# A minibinder against a Thermoprotei PTS EIIB type-2 domain

## The starting design

The starting design was an 88-residue helical minibinder, set against a PTS EIIB type-2 domain-containing protein from Thermoprotei. All structures here were modelled, and every effect on binding came from a computed assessment of the interface rather than from an experiment.

Target sequence: MKKPLKIVAVCGMGMGTVFLIKSNVERVLSELKVPAEVIATNISSLSTGPDVDIIVASVDFEQQLKGRGTRVVLLKNILDREELKQKLMPILKELGYLS

Starting binder sequence: SPSEDLEELIKDTMINIIAYLLGDESKESFDYFKKKDLKTIIDYFRILAKSDKKKQLKSMLSDKQLKKFFKNNLPDVAKLIDEIMNSN

Folding the sequences together gives this model.
């Protein structure tokens, strides 16, 4: 089994809306059968270390996430499962978790 | 169906909030709660709202986007959110 990806869901408004993002990411990754650990955090607590594979956030946080060297998925609609899936799939293929 | 997909997202989000507040976000914990029906998950929120986690839960539910999501899709969850936010 491949090493689980470490994915961080982030929102800058504390620990509310970020759980919507986390849950949607978990559902898409389960559908795609990709092993991952999805951690919900706020922007002030966001780790920028090399142990984070993907950051998932609303487009509202684009500037705060720019230039981090970690792959970032920016969502126009955090409830849109299909948008999330379509933006995740190329990254998952590039990382070798999806054919 | 889209409404079933939305109900599952609501339930999963509620489960992840419960797990966060209880300090156990393991897959085993999630799978345990996932087997329960939505009515049971609503009851867990009520228990947390009467516990030492009340203040933290209310703070999380005061997030406007999360609150709107919970209030706009399932009447039983909408009623629950109102009960929790008005309980002081």
């Amino acid at each position: 089994m491949k090493k689980p990806l470490k994915i961080v869901a982030v929102c800058g408004m504390g620990m509310g809306t970020v759980f919507l993002i986390k849950s949607n990411v978990e559902r898409v990754l389960s559908e795609l059968k990709v092993p991952a650990e999805v951690i919900a955090t706020n922007i002030s607590s966001l780790s920028t270390g090399p142990d984070v594979d993907i950051i998932v956030a609303s487009v509202d946080f684009e500037q705060q996430l720019k230039g981090r060297g970690t792959r970032v998925v920016l969502l126009k609609n955090i409830l849109d499962r299909e948008e999330l899936k379509q933006k995740l799939m190329p990254i998952l293929k590039e990382l070798g978790y999806l054919s | 169906s889209p409404s079933e997909d939305l109900e599952e997202l609501i339930k999963d989000t509620m489960i992840n909030i419960i797990a966060y507040l209880l300090g156990d976000e393991s897959k085993e914990s999630f799978d345990y709660f996932k087997k329960k029906d939505l009515k049971t998950i609503i009851d867990y929120f009520r228990i947390l709202a009467k516990s030492d986690k009340k203040k933290q839960l209310k703070s999380m539910l005061s997030d406007k986007q999360l609150k709107k999501f919970f209030k706009n899709n399932l009447p039983d969850v909408a009623k629950l959110i109102d009960e929790i936010m008005n309980s002081n």

Binder helix 1 lay along the target helix that runs from Thr17 to Arg27. At one end, binder Asp5 formed salt bridges with target Arg27 and Arg81. In the middle, binder Leu9 and Thr13 packed against the target helix, and Thr13 and Asn16 made hydrogen bonds to it. Farther along, binder Ile17 and Tyr20 met target Phe19.

Met60 in binder helix 4 also covered target Phe19, together with Met15. Asp63, in the following binder loop, hydrogen-bonded to target Thr17. From helix 5, Gln65 reached target Thr17 and Ile78, Leu66 lay on target Gly16 and Leu20, and Phe69 on target Leu20 and Leu79.

Each trial was made on the incumbent, the best design up to that point, and compared with it.

## The Met15 and Phe19 patch, and positions off the interface

Trial 1 changed binder Tyr20 to Ile, removing a ring that packed against target Met15 and Phe19. The variant was expected to be a much weaker binder, and the starting design stayed. No reliable pose emerged. Isoleucine is hydrophobic but shorter and branched, so it probably could not cover these side chains as a flat ring did.

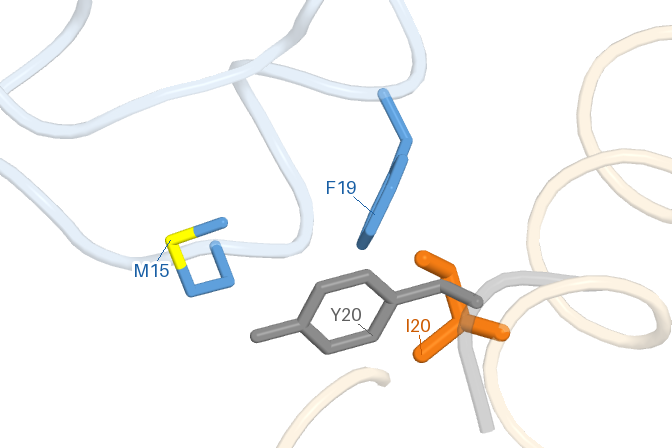
Binder Tyr20 to Ile beside target Met15 and Phe19, with the old side chain in gray, the new one in orange and target residues in blue. Each close-up shows one of several predicted models, with close polar atoms joined by dashes; only those that persist from model to model count as bonds in the text.

Trial 2 combined binder Tyr20 to His with Met60 to Gly. Both old residues rested on target Met15 and Phe19. A far weaker binder was again expected, and the pair was dropped. The complex could not be modelled with confidence. Histidine is smaller and more polar than tyrosine, and glycine has no side chain, so either could have left the patch poorly covered.

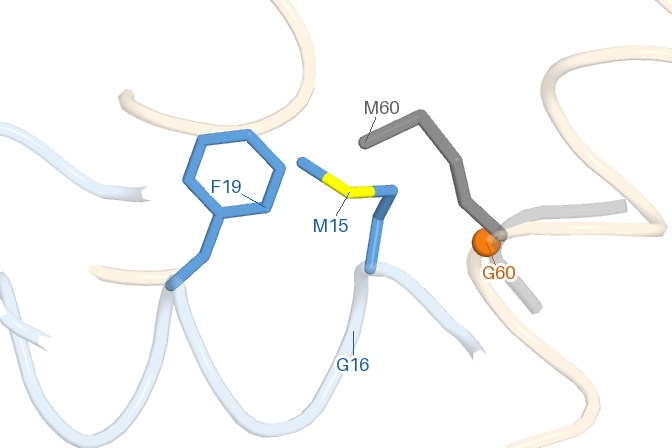
Binder Met60 to Gly, with target Met15, Gly16 and Phe19.

In trial 3, binder Ile10 to Val altered a helix 1 residue with no steady target contact. This design was expected to be a stronger binder and became the incumbent. Valine made no lasting contact either, so the interface did not explain the gain. A change in the binder's own packing was one possibility.

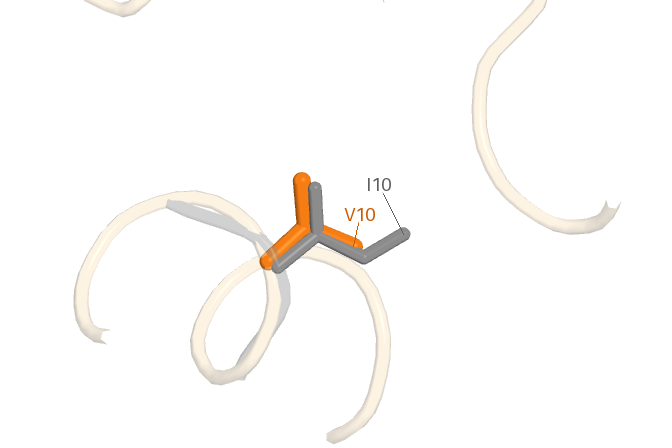
Binder Ile10 to Val, with no target residue close enough to be drawn.

Trial 4 paired binder Ala19 to Asn, in helix 1, with Leu74 to Ser, in a loop. Neither position had a consistent hold on the target. The result was expected to be a much stronger binder, and both replacements were carried forward. The new, more polar residues also lacked steady target contacts. Any benefit was presumably indirect, and it could not be assigned to either one.

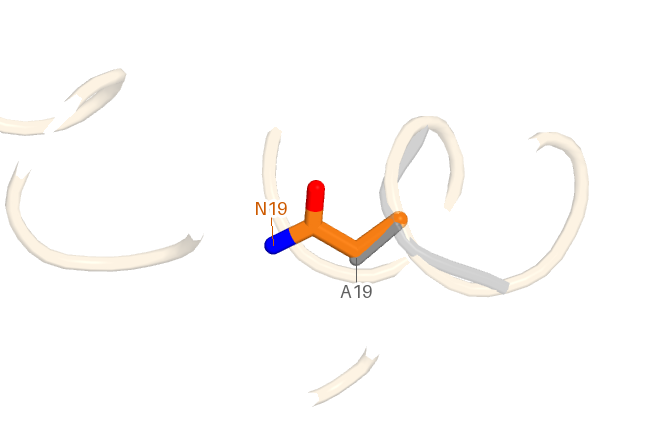
Binder Ala19 to Asn, with no target residue near enough to be shown.

## Helices 4 and 5 and the neighbouring hydrogen bonds

Trial 5 made the replacement Leu66 to Trp, where the binder's leucine sat against target Gly16 and Leu20. The variant was expected to be a far weaker binder and was discarded. Its placement on the target was uncertain. A glycine lets a partner approach the backbone closely, and tryptophan was probably too bulky for such a snug site.

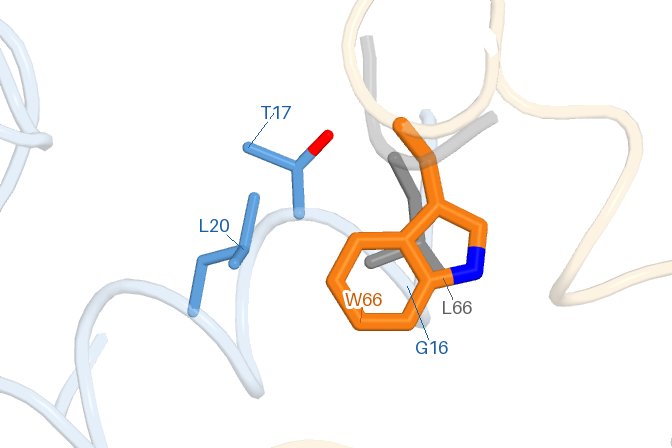
Binder Leu66 to Trp, with target Gly16, Thr17 and Leu20.

Trial 6 changed binder Met60 to Ile at its contact with target Met15 and Phe19. Expected to be a stronger binder, this design took over as the incumbent. Isoleucine kept both partners. Elsewhere, binder Leu9 gained packing on target Leu20, and binder Asp12 gained a salt bridge to target Arg27. A compact, less flexible hydrophobic side chain may have let the whole binder settle more closely.

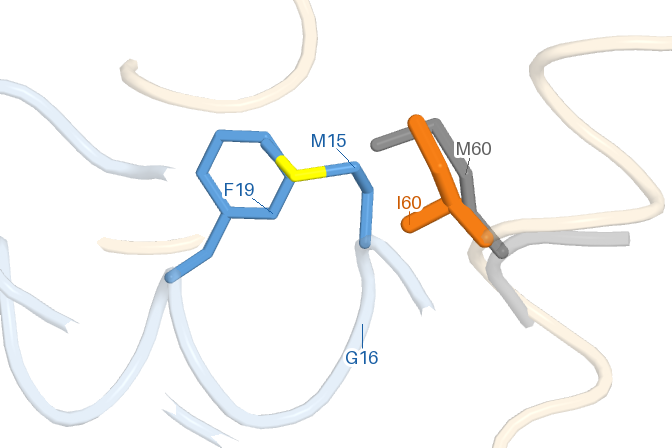
Binder Met60 to Ile, with target Met15, Gly16 and Phe19.

Trial 7 joined binder Asn16 to Ile with Asp63 to Val. Asn16 had packed on target Lys22 and hydrogen-bonded to Ser23 and Glu26. Asp63 had lain against target Gly16 and Thr17, bonding to Thr17 through contacts that included its backbone. The expectation was a much weaker binder, so neither replacement was kept. No dependable pose was found. Neither new side chain can form hydrogen bonds, which probably left polar target groups unsatisfied, though the two effects could not be separated.

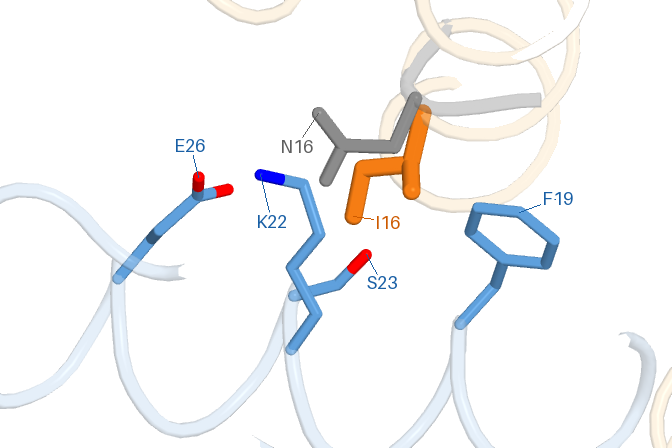
Binder Asn16 to Ile, laid onto the earlier design's pose, with target Phe19, Lys22, Ser23 and Glu26.

Trial 8 brought together binder Ile60 to Tyr, on target Met15 and Phe19, and Asp63 to Gln, at the hydrogen bonds to target Thr17. This variant was expected to be a far weaker binder, leaving the incumbent in place. The modelling did not settle on a convincing complex. Tyrosine may have crowded the patch, or the longer, uncharged glutamine may have missed the geometry that suited aspartate.

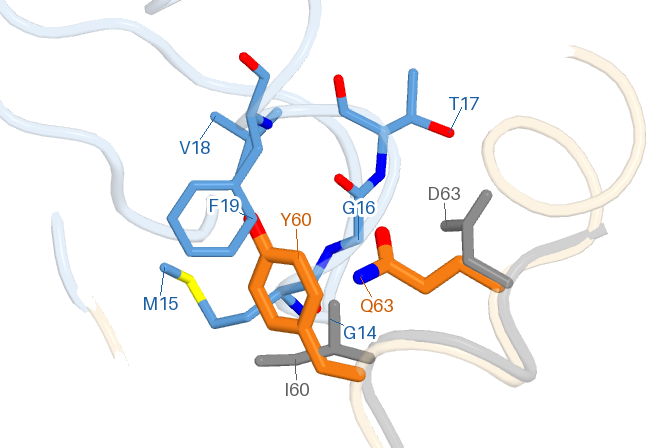
Binder Asp63 to Gln and Ile60 to Tyr, laid onto the earlier design's pose, with target Gly14, Met15, Gly16, Thr17, Val18 and Phe19.

## Along helix 1

Trial 9 changed binder Tyr20 to Phe, taking only the hydroxyl from the ring on target Met15 and Phe19. The variant was expected to be about as strong a binder as the incumbent, which retained its tyrosine. Phenylalanine packed on the same residues. Set beside trial 1, this suggested that the ring mattered and the hydroxyl added little.

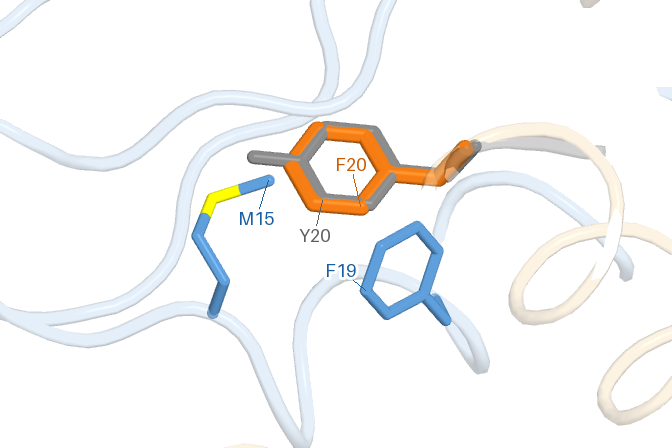
Binder Tyr20 to Phe, with target Met15 and Phe19.

In trial 10 the replacement was binder Thr13 to Leu. The threonine had packed on target Phe19 and Leu20 and hydrogen-bonded to Ser23. A much weaker binder was expected, and Thr13 stayed. Leucine still met both hydrophobic residues, but the hydrogen bond was gone, and binder Leu9 lost touch with target Leu20. The site seemed to suit a small side chain that could both pack and bond, whereas leucine may have pushed the helices apart.

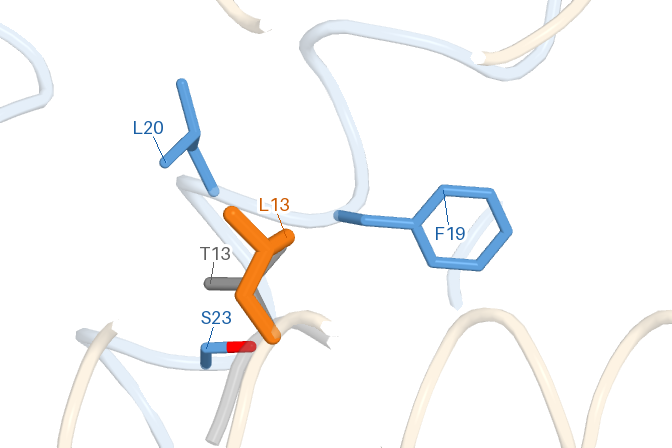
Binder Thr13 to Leu, with target Phe19, Leu20 and Ser23.

Trial 11 combined binder Glu8 to Tyr with Tyr20 to Phe. Glu8 only grazed target Arg27, while Tyr20 covered target Met15 and Phe19. The design was expected to be a weaker binder and was set aside. Phe20 kept its contacts, Tyr8 packed on target Arg27, and binder Thr13 gained a backbone hydrogen bond with target Ser23. However, binder Asp5 lost its backbone hydrogen bond with Arg27, and binder Leu9 lost its packing on target Leu20 and Arg27. Since Tyr20 to Phe alone had been neutral, Tyr8 was the likelier cause, perhaps by drawing the arginine away from its other partners.

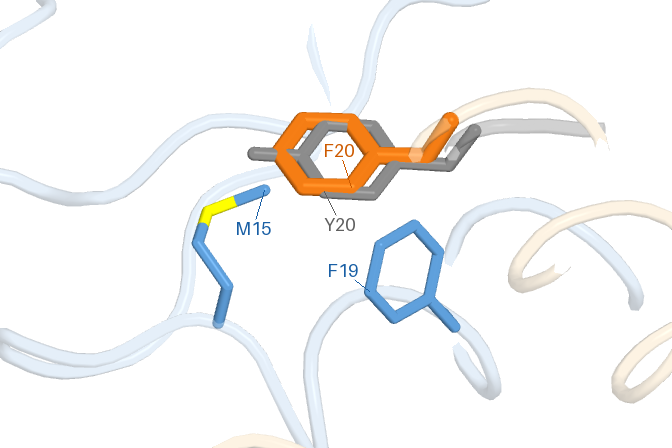
Binder Tyr20 to Phe as modelled in trial 11, with target Met15 and Phe19.

## The rim and the hydrophobic centre

Trial 12 made the replacement Gln65 to Glu, at a binder residue that packed on target Thr17. It was expected to be neither a stronger nor a weaker binder to any clear degree, and was not adopted. Glutamate kept the contact, probably because it has nearly the same shape. The salt bridge from binder Asp12 to target Arg27 disappeared, apparently at little cost.

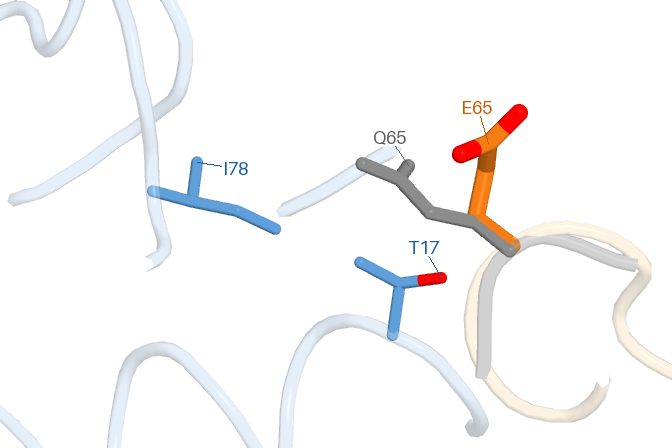
Binder Gln65 to Glu, with target Thr17 and Ile78.

Trial 13 changed binder Ile60 to Glu, at the side chain resting on target Met15 and Phe19. The incumbent held, since the variant was expected to be a far weaker binder. It yielded no trustworthy pose. Burying a carboxylate against nonpolar side chains costs it water without supplying a partner, which was the likely trouble.

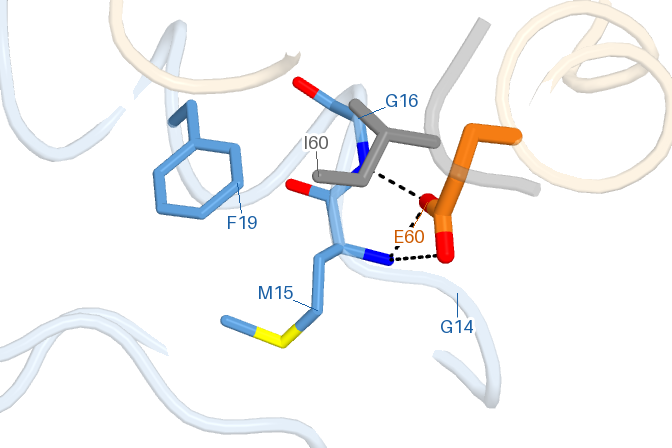
Binder Ile60 to Glu, with target Gly14, Met15, Gly16 and Phe19.

Trial 14 paired binder Leu9 to Glu with Glu25 to Leu. Leu9 had packed on target Leu20, Ser23, Asn24 and Arg27, and Glu25, in a loop, had formed a salt bridge with target Lys22. Together they were expected to give a much weaker binder and were rejected. The binding arrangement became uncertain. One replacement put charge into a packed site and the other removed a charge partner, so either or both could have been responsible.

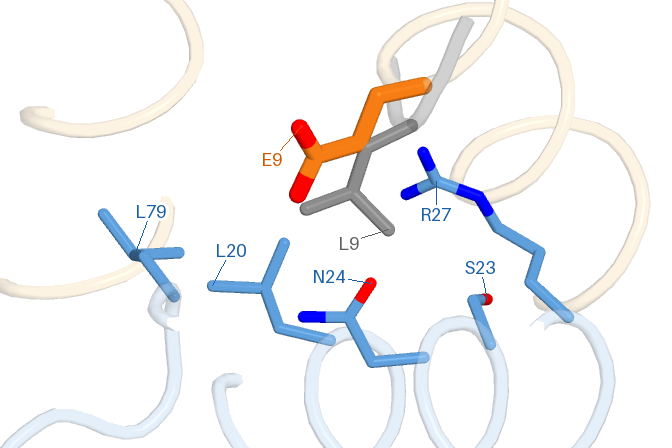
Binder Leu9 to Glu, laid onto the earlier design's pose, with target Leu20, Ser23, Asn24, Arg27 and Leu79.

In trial 15, binder Phe30 to Ala shortened a helix 2 residue that only brushed target Glu26. This was expected to be a far weaker binder, and Phe30 was retained. Alanine made no steady target contact, and the bridge from binder Asp12 to target Arg27 was lost. That bridge had also vanished in trial 12, so the contacts hardly explained the drop. The ring may instead have supported the binder's fold.

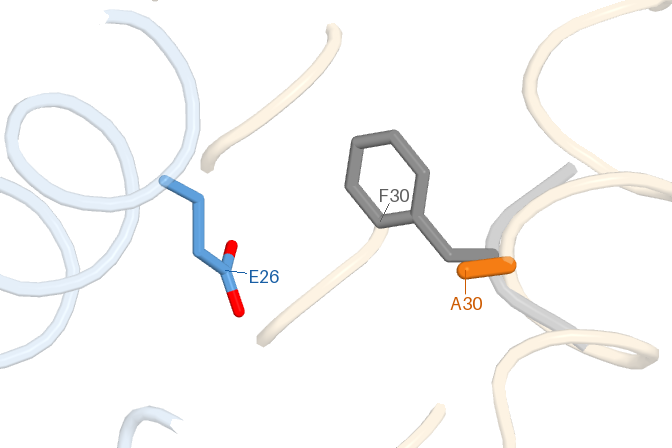
Binder Phe30 to Ala, with target Glu26.

Trial 16 changed binder Leu66 to Phe, where leucine packed on target Gly16 and Leu20. The variant was expected to be a weaker binder, so leucine stayed. Phenylalanine kept both contacts, and binder Thr13 gained a backbone hydrogen bond with target Ser23. But binder Leu9 came off target Arg27, and binder Gln65 off target Thr17. Alongside the larger loss with tryptophan, this suggested a site with little room beyond leucine.

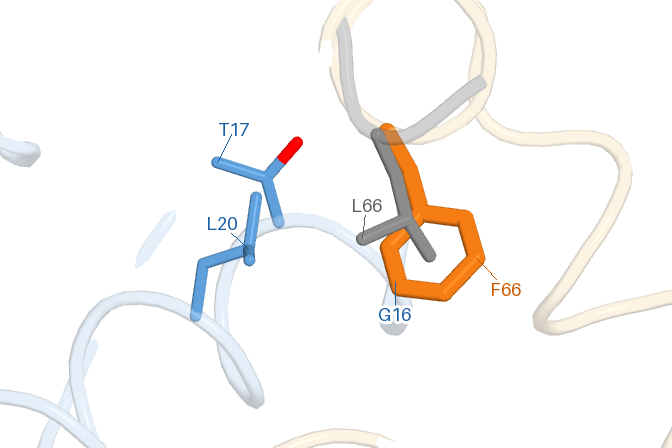
Binder Leu66 to Phe, with target Gly16, Thr17 and Leu20.

## The final complex

The best design overall came from trial 6 and carried Ile10 to Val, Ala19 to Asn, Met60 to Ile and Leu74 to Ser. It had a confidently modelled interface and was expected to be a much stronger binder than the start. Of the replaced positions, only 60 steadily touched the target.

Final binder sequence: SPSEDLEELVKDTMINIINYLLGDESKESFDYFKKKDLKTIIDYFRILAKSDKKKQLKSILSDKQLKKFFKNNSPDVAKLIDEIMNSN

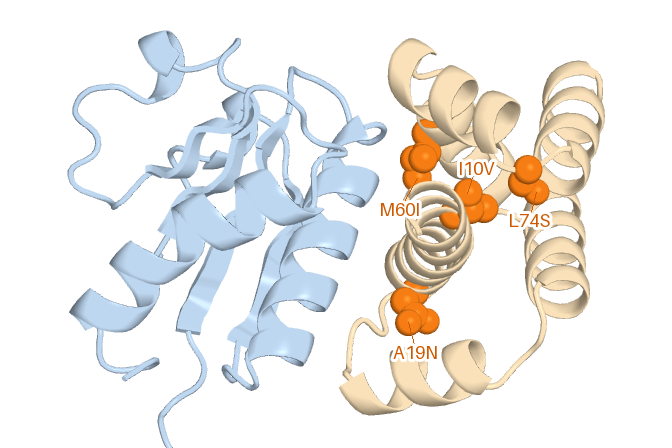
The whole final complex, with the target in pale blue, the binder in pale orange and the side chains that differ from the start as orange spheres.

## What the target wants from a binder

The predictions favored closely fitted hydrophobic cover for target Met15, Phe19 and Leu20. That meant Tyr or Phe rather than Ile at binder position 20, Ile rather than Met or a charged Glu at 60, and Leu rather than an aromatic ring at 66. Binder Ile17 and Phe69 completed this surface but were never varied.

Among the polar contacts, the predictions favored small, hydrogen-bonding Thr at binder position 13, facing target Ser23. They also supported keeping binder Asn16, Asp63, Leu9 and Glu25, although these were changed only in pairs. Acidic binder residues met target Lys22, Arg27 and Arg81, while position 65 accepted either Gln or Glu.

Beyond the main contacts, the predictions favored Val10, the combination of Asn19 and Ser74, and retention of Phe30 in the binder. They argued against crowding target Gly16, placing charge on the hydrophobic patch, giving up the hydrogen bond to target Ser23 and, less directly, putting tyrosine at binder position 8 beside target Arg27.